Side-chain replacements in a minibinder for Toxocara canis ATG10

The target is the ubiquitin-like-conjugating enzyme ATG10 from Toxocara canis.

Target sequence: MSGGVISEEEFERNIVELAQRSENCAEYRWSIAKYENGTLCKSSSMLEYKNEIVVRHFHITYSRSYGVPVLWFNFYTREGNALHLEDITEILRAEHNEAVEFEALKSISQGEHPVLGIMFYHIHPCKTHLVMRHVRYDNYVLSWLSIFGSALHLSLPGEMFVERDK

Starting binder sequence: MSEEEKIENKIVALLQVVEGSKGVGSYAKLMILKSAKKQLKEMAEIAKDNPKAKKIYDKNVEQLKEQLEEQ

All structures and binding effects described here are predicted by computation, and none has been measured.

The first mutant, K6N/K34F, is predicted to bind about as well as the starting design. In the binder's first helix, N6 trades a salt bridge with target E159 for a hydrogen bond to the backbone of G158. In its second helix, F34 gives up a hydrogen bond to the backbone of target V100 and lies against H96 and F102. Gains and losses may cancel, and the starting design remains the running best.

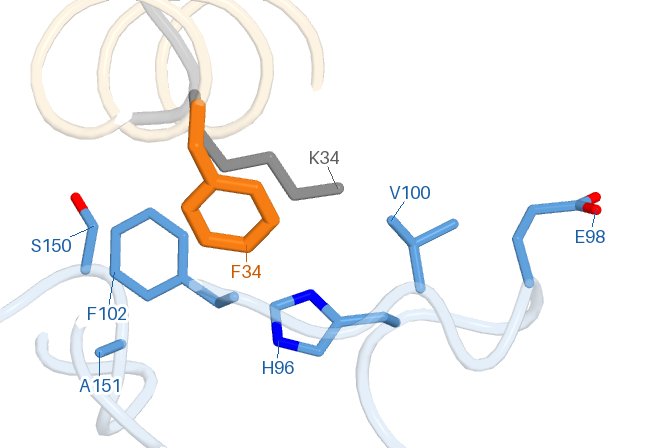
K34F near target H96, V100 and F102, with the old side chain in gray, the new one in orange and target residues in blue. The close-ups each come from a single predicted structure, whose polar contacts are dashed; the text goes by what most predictions agree on, which may be fewer bonds.

Q16K/K34F is a better predicted binder. Q16, in the first helix, had no lasting contact, whereas the longer, positive K16 reaches target R136 and forms a salt bridge with D138. The F34 ring now rests on target V100 and S150, and neighboring binder S35 gains hydrogen bonds to target S146 and S150. Since K34F brought no net gain alongside K6N, K16 may matter, but neither replacement is tested alone. Both are carried forward.

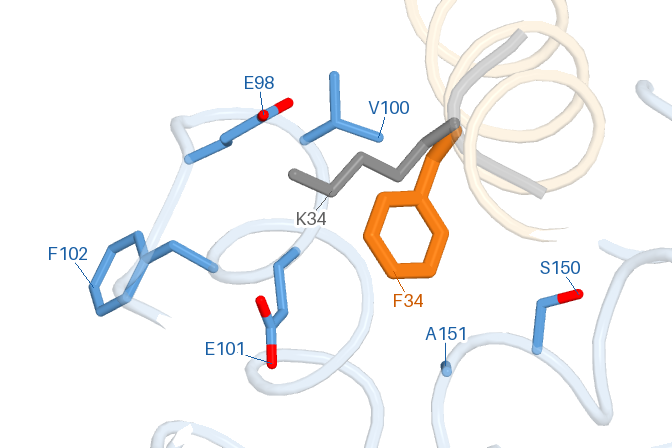
K34F with target V100, F102 and S150.

With I32L, predicted binding is weaker. Leucine at this second-helix position keeps isoleucine's contact with target V131 and adds I147, while binder K16 loses touch with target R136. These small shifts do not clearly explain the result, but they show that an added hydrophobic contact need not help. I32 stays.

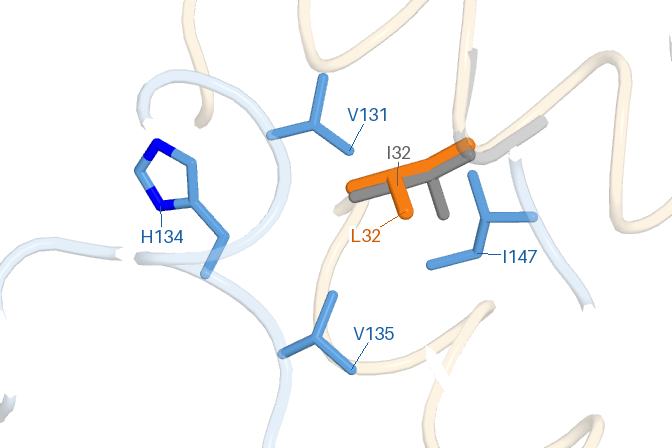
I32L with target V131 and I147.

F34D/K41P, both in the second helix, is disfavored by the calculation. D34 leaves target V100 and S150 for F102 and a hydrogen bond to the backbone of E103. Position 41 has no stable contact as either lysine or proline. A negative charge near target glutamates could be costly, as could a proline within a helix, and this mutant cannot separate the two.

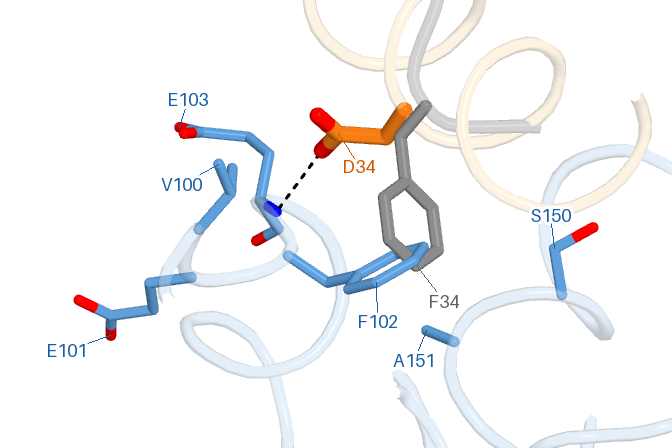
F34D with target V100, F102, E103 and S150.

L30Y/F34L leaves predicted binding essentially unchanged. In the second helix, L30 only grazed target V100 and E103. The larger Y30 contacts both, along with E101 and A104, and hydrogen-bonds to the backbone of those last two. L34 shifts from target V100 and S150 to E101 and A151. The tyrosine may make up for the lost phenylalanine ring, or both replacements may be neutral. Neither is kept.

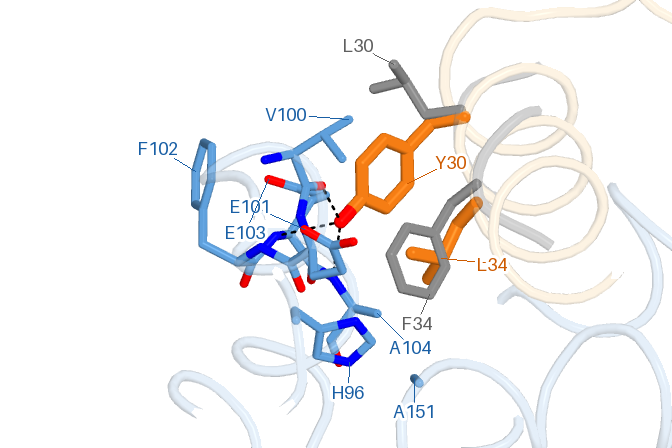
L30Y and F34L with target V100, E101, E103, A104 and A151.

Y27Q/K38S is expected to be a weaker binder. Y27, early in the second helix, lay against target K127 and V131, while Q27 hydrogen-bonds to E103 and K127 but loses V131. Farther along, K38 reached target S150 and H153, and the short S38 only brushes H96 and S150. The new hydrogen bonds apparently do not repay the lost packing, though either replacement could be responsible.

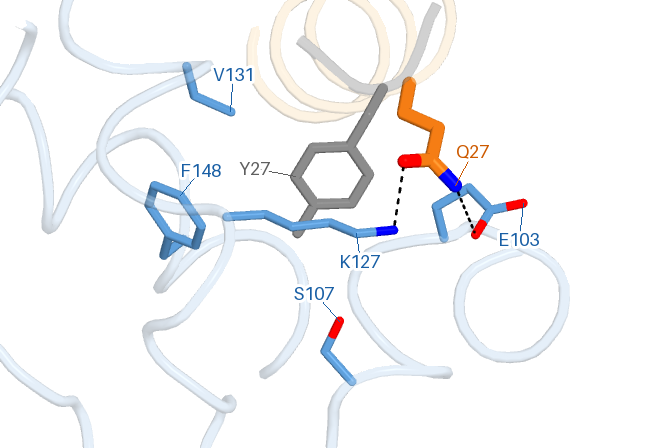
Y27Q with target E103, K127 and V131.

For K16W, the calculation shows no clear preference. Tryptophan loses the salt bridge to target D138, but keeps contact with R136 and adds Y137. The salt bridge from binder E19 to target R136 also disappears. Aromatic packing seems able to stand in for charge pairing beside this target loop. The running best retains K16.

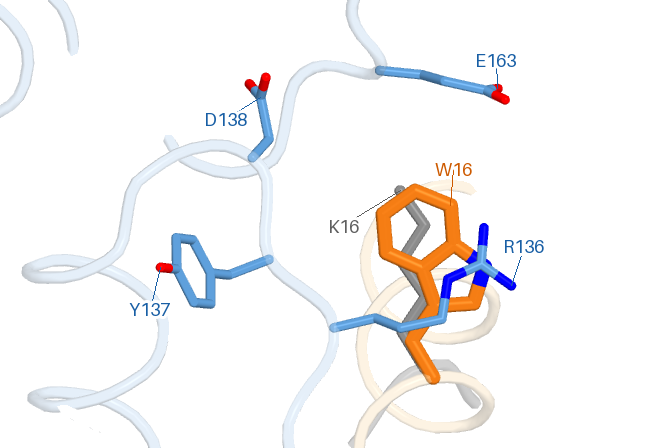
K16W with target R136, Y137 and D138.

E42W is predicted to bind worse. E42, late in the second helix, made only slight contact with target S155, whereas the tryptophan lies against both L154 and S155. The added contacts do not account for the decline. One possibility is that this edge of the interface suits a flexible, charged side chain better than a bulky ring.

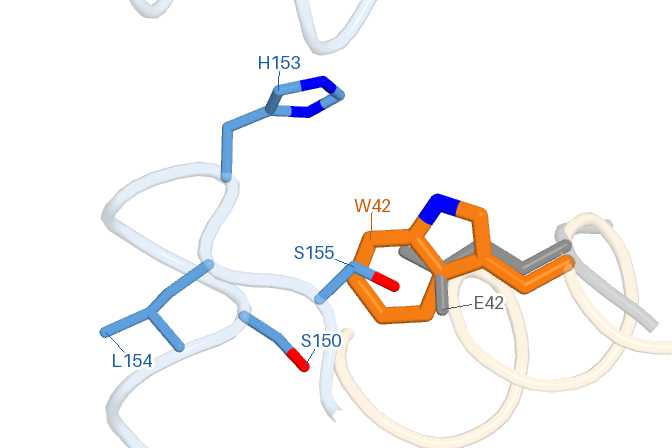
E42W with target L154 and S155.

For A13H/G20A, both in the first helix, predicted binding is stronger. H13 keeps alanine's contact with target F161 and extends to S143. G20 hardly met target H134, but the methyl group of A20 fits against H134 and V135. Both replacements plausibly fill spare room, and alanine also supports a helix better than glycine does. Their shares of the gain are unknown, and the pair joins the running best.

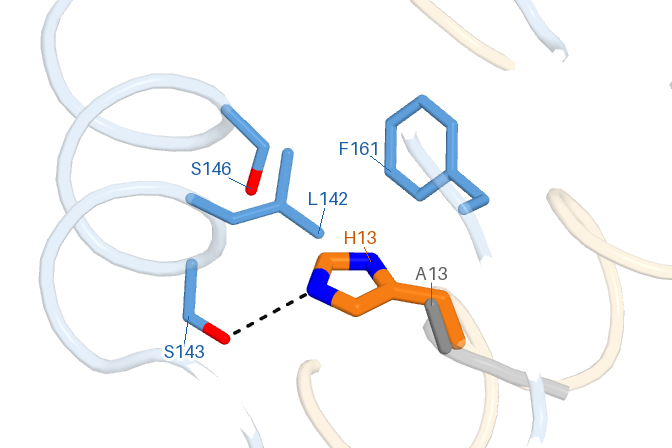
A13H with target S143 and F161.

K10W/H13S is a much poorer predicted binder. In the first helix, W10 touches target G158 and F161 but lacks lysine's hydrogen bond to the backbone of L156. S13 loses target S143 and scarcely reaches F161. Binder M1, K6 and V17 also lose contacts, which suggests that the helix as a whole sits less snugly. Small alanine was tolerated at position 13 earlier, so serine's size alone is an unlikely explanation.

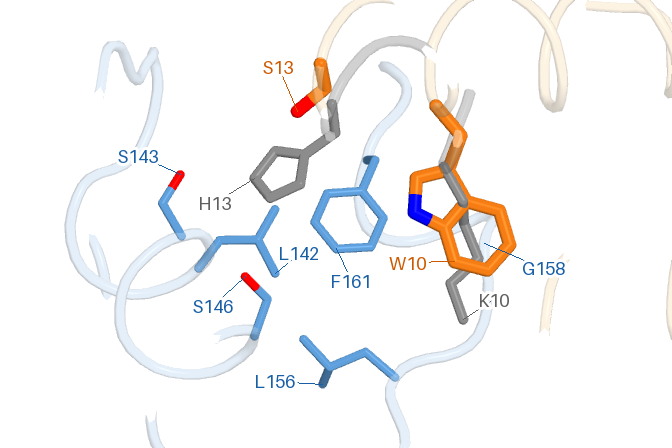
K10W and H13S with target S143, L156, G158 and F161.

Y27I/E42H is also expected to be a far weaker binder. The calculation cannot place it reliably on the target, so its contacts cannot be read. It removes both the tyrosine that covered target K127 and V131 and the glutamate that hydrogen-bonds to target S155 in the running best. Each position has already featured in a disfavored mutant, and either could contribute here.

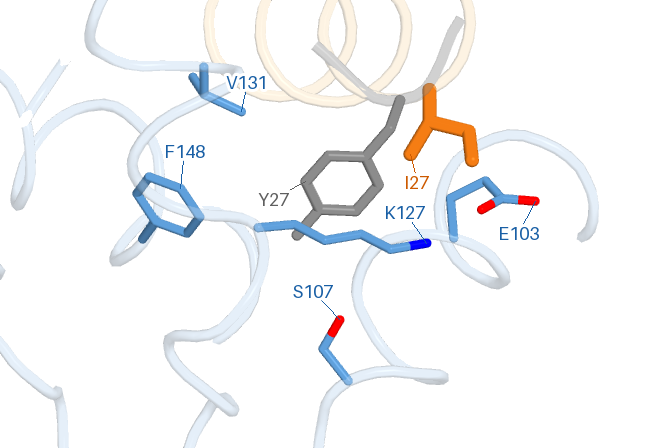
Position 27, the site of Y27I, with target E103, K127 and V131.

K41P on its own is predicted to bind worse. Neither residue holds a contact with the target, and binder H13 and Q39 even gain contacts with target S146. The likely cost is within the binder, since proline lacks the backbone NH needed for helical hydrogen bonding and can distort the second helix. This may also explain part of the result for F34D/K41P.

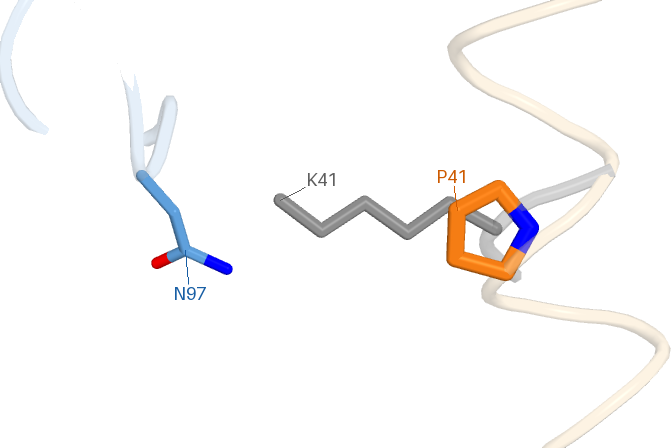
K41P with target N97.

G23L is favored by the calculation. Glycine at the end of the first helix had no persistent contact, while leucine reaches target H134, beside the spot occupied by binder A20. Binder Q39 also gains a hydrogen bond to target S146. Covering the histidine with a nonpolar side chain probably helps, and replacing a flexible glycine may steady the helix. L23 enters the running best.

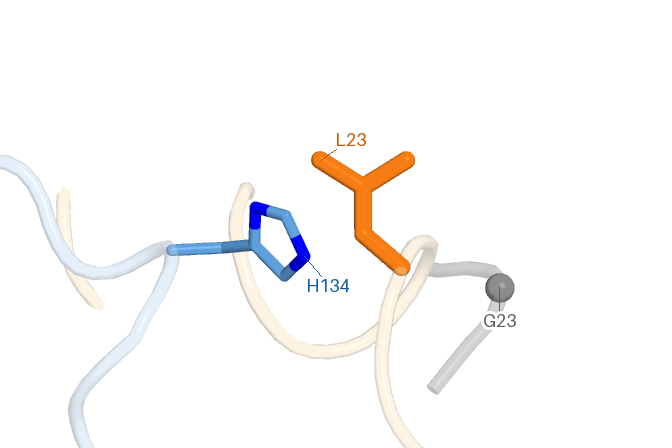
G23L with target H134.

A28P/E66K is predicted to bind much like the running best. P28 keeps alanine's contact with target V131 and adds L130. Position 66, in the third helix, stays clear of the target with either charge. Unlike position 41, position 28 lies near the start of its helix, where proline is usually easier to accommodate. Neither replacement is adopted.

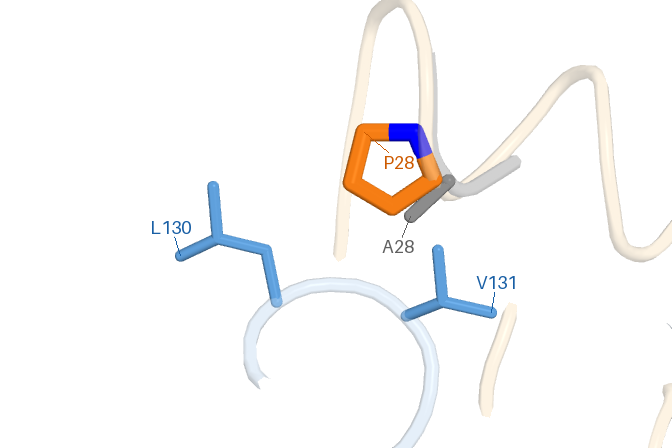
A28P with target L130 and V131.

A28P/I32L likewise makes little difference to predicted binding. P28 again adds target L130, and L32 again adds I147, with both still touching V131. I32L was disfavored in an earlier design, so its cost seems to depend on the surrounding sequence. The running best is unchanged.

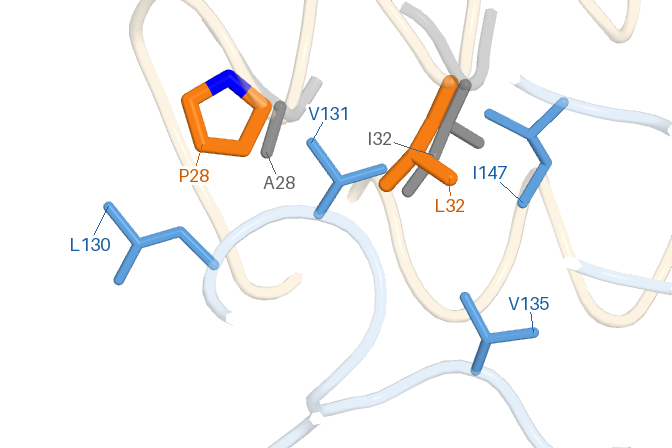
A28P and I32L with target L130, V131 and I147.

L23F/L30S is neither favored nor disfavored by the calculation. Phenylalanine meets target H134 just as leucine did, while S30 loses the contact that L30 made with target V100. Unless the effects cancel, position 23 accepts either large hydrophobic residue and position 30 contributes little. Both leucines stay.

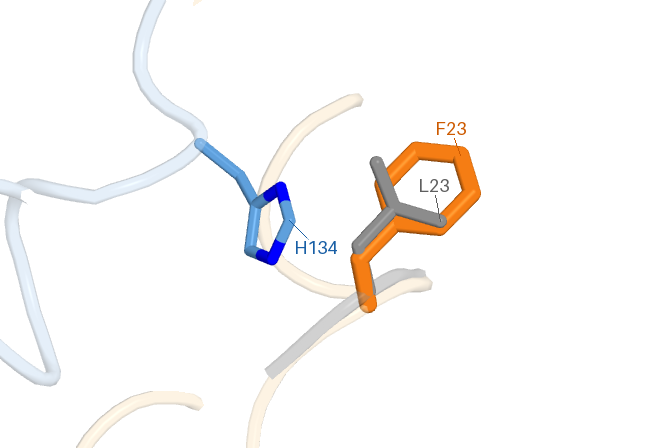
L23F with target H134.

With K38V, predicted binding holds about level. Valine loses lysine's packing and hydrogen bond with target H153, keeps S150 and picks up H96. The positive charge and that hydrogen bond therefore appear dispensable. This casts more suspicion on Y27Q in the earlier Y27Q/K38S mutant, although serine offers less nonpolar surface than valine. K38 is retained.

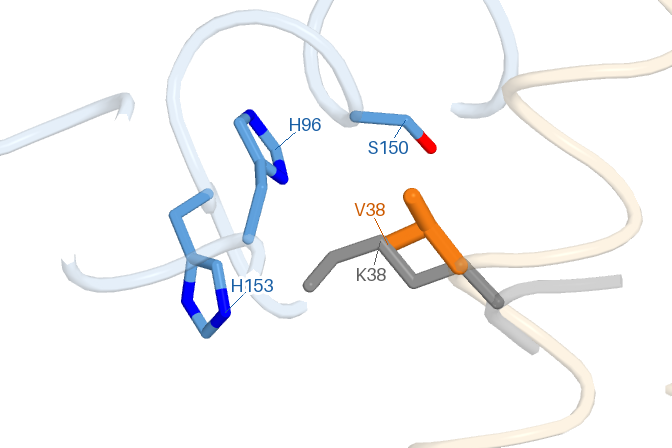
K38V with target H96, S150 and H153.

A28P alone is a comparable predicted binder to the running best. Its ring once more touches target L130 as well as V131, and no other contacts change. As in both double mutants containing it, proline is tolerated without a clear benefit, so A28 stays.

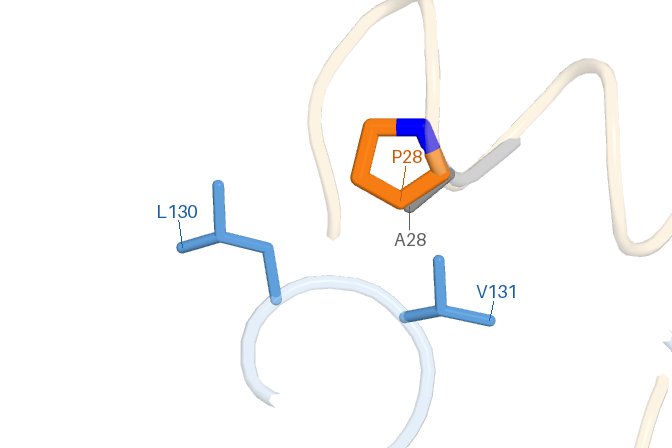
A28P with target L130 and V131.

H13D/A28K is predicted to bind far worse, and no dependable bound structure emerges. In the running best, H13 sits among target S143, S146, F161 and E163 and hydrogen-bonds to S146, while A28 faces target V131. Aspartate would put a negative charge near E163, and lysine would bring a long, charged side chain to a hydrophobic spot. Either could be disruptive, but both explanations are inferred from the running best's structure.

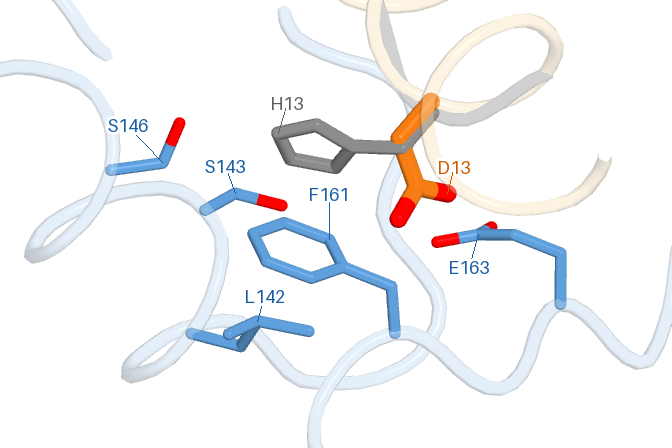
H13D, laid onto the pose of the earlier design, with target S143, S146, F161 and E163.

The best design overall carries A13H/Q16K/G20A/G23L/K34F. It is predicted to bind far better than the starting design, and its interface is modelled with confidence.

Final binder sequence: MSEEEKIENKIVHLLKVVEASKLVGSYAKLMILFSAKKQLKEMAEIAKDNPKAKKIYDKNVEQLKEQLEEQ

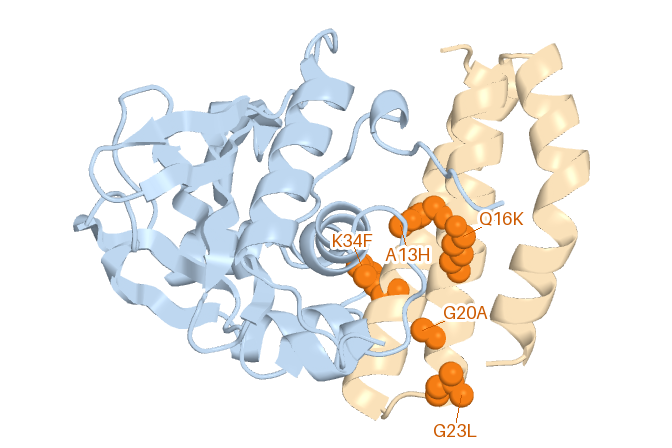
The final complex, with the target in pale blue, the binder in pale orange and the side chains that differ from the start as orange spheres.

The predictions favor a binder that lays two helices over a largely hydrophobic surface formed by target V100, V131, I147, F148 and F161. Binder V17, Y27, A28, M31, I32 and F34 supply much of this packing, although V17 and M31 are never varied. The favored pattern is an aromatic ring at 27, compact alanine or proline at 28, isoleucine at 32 and a sizeable hydrophobic residue at 34.

Along the binder's first helix, the predictions favor filling the space beside target H134 and V135, with leucine or phenylalanine at 23 and alanine at 20. Histidine at 13, introduced together with A20, suits the mixed polar and aromatic site at target S143, S146 and F161. Position 16 accepts tryptophan or lysine beside target R136, and in the final model the lysine pairs with target E163 rather than D138. Binder positions 30 and 38 appear more forgiving.

The predictions argue against proline at binder position 41 and tryptophan at 42. On the less certain evidence of double mutants, they also argue against removing Y27, replacing K10 and H13 together, and placing aspartate at 13 or 34 or lysine at 28. Extra contacts alone are a poor guide, since several mutants gain them with no improvement in predicted binding.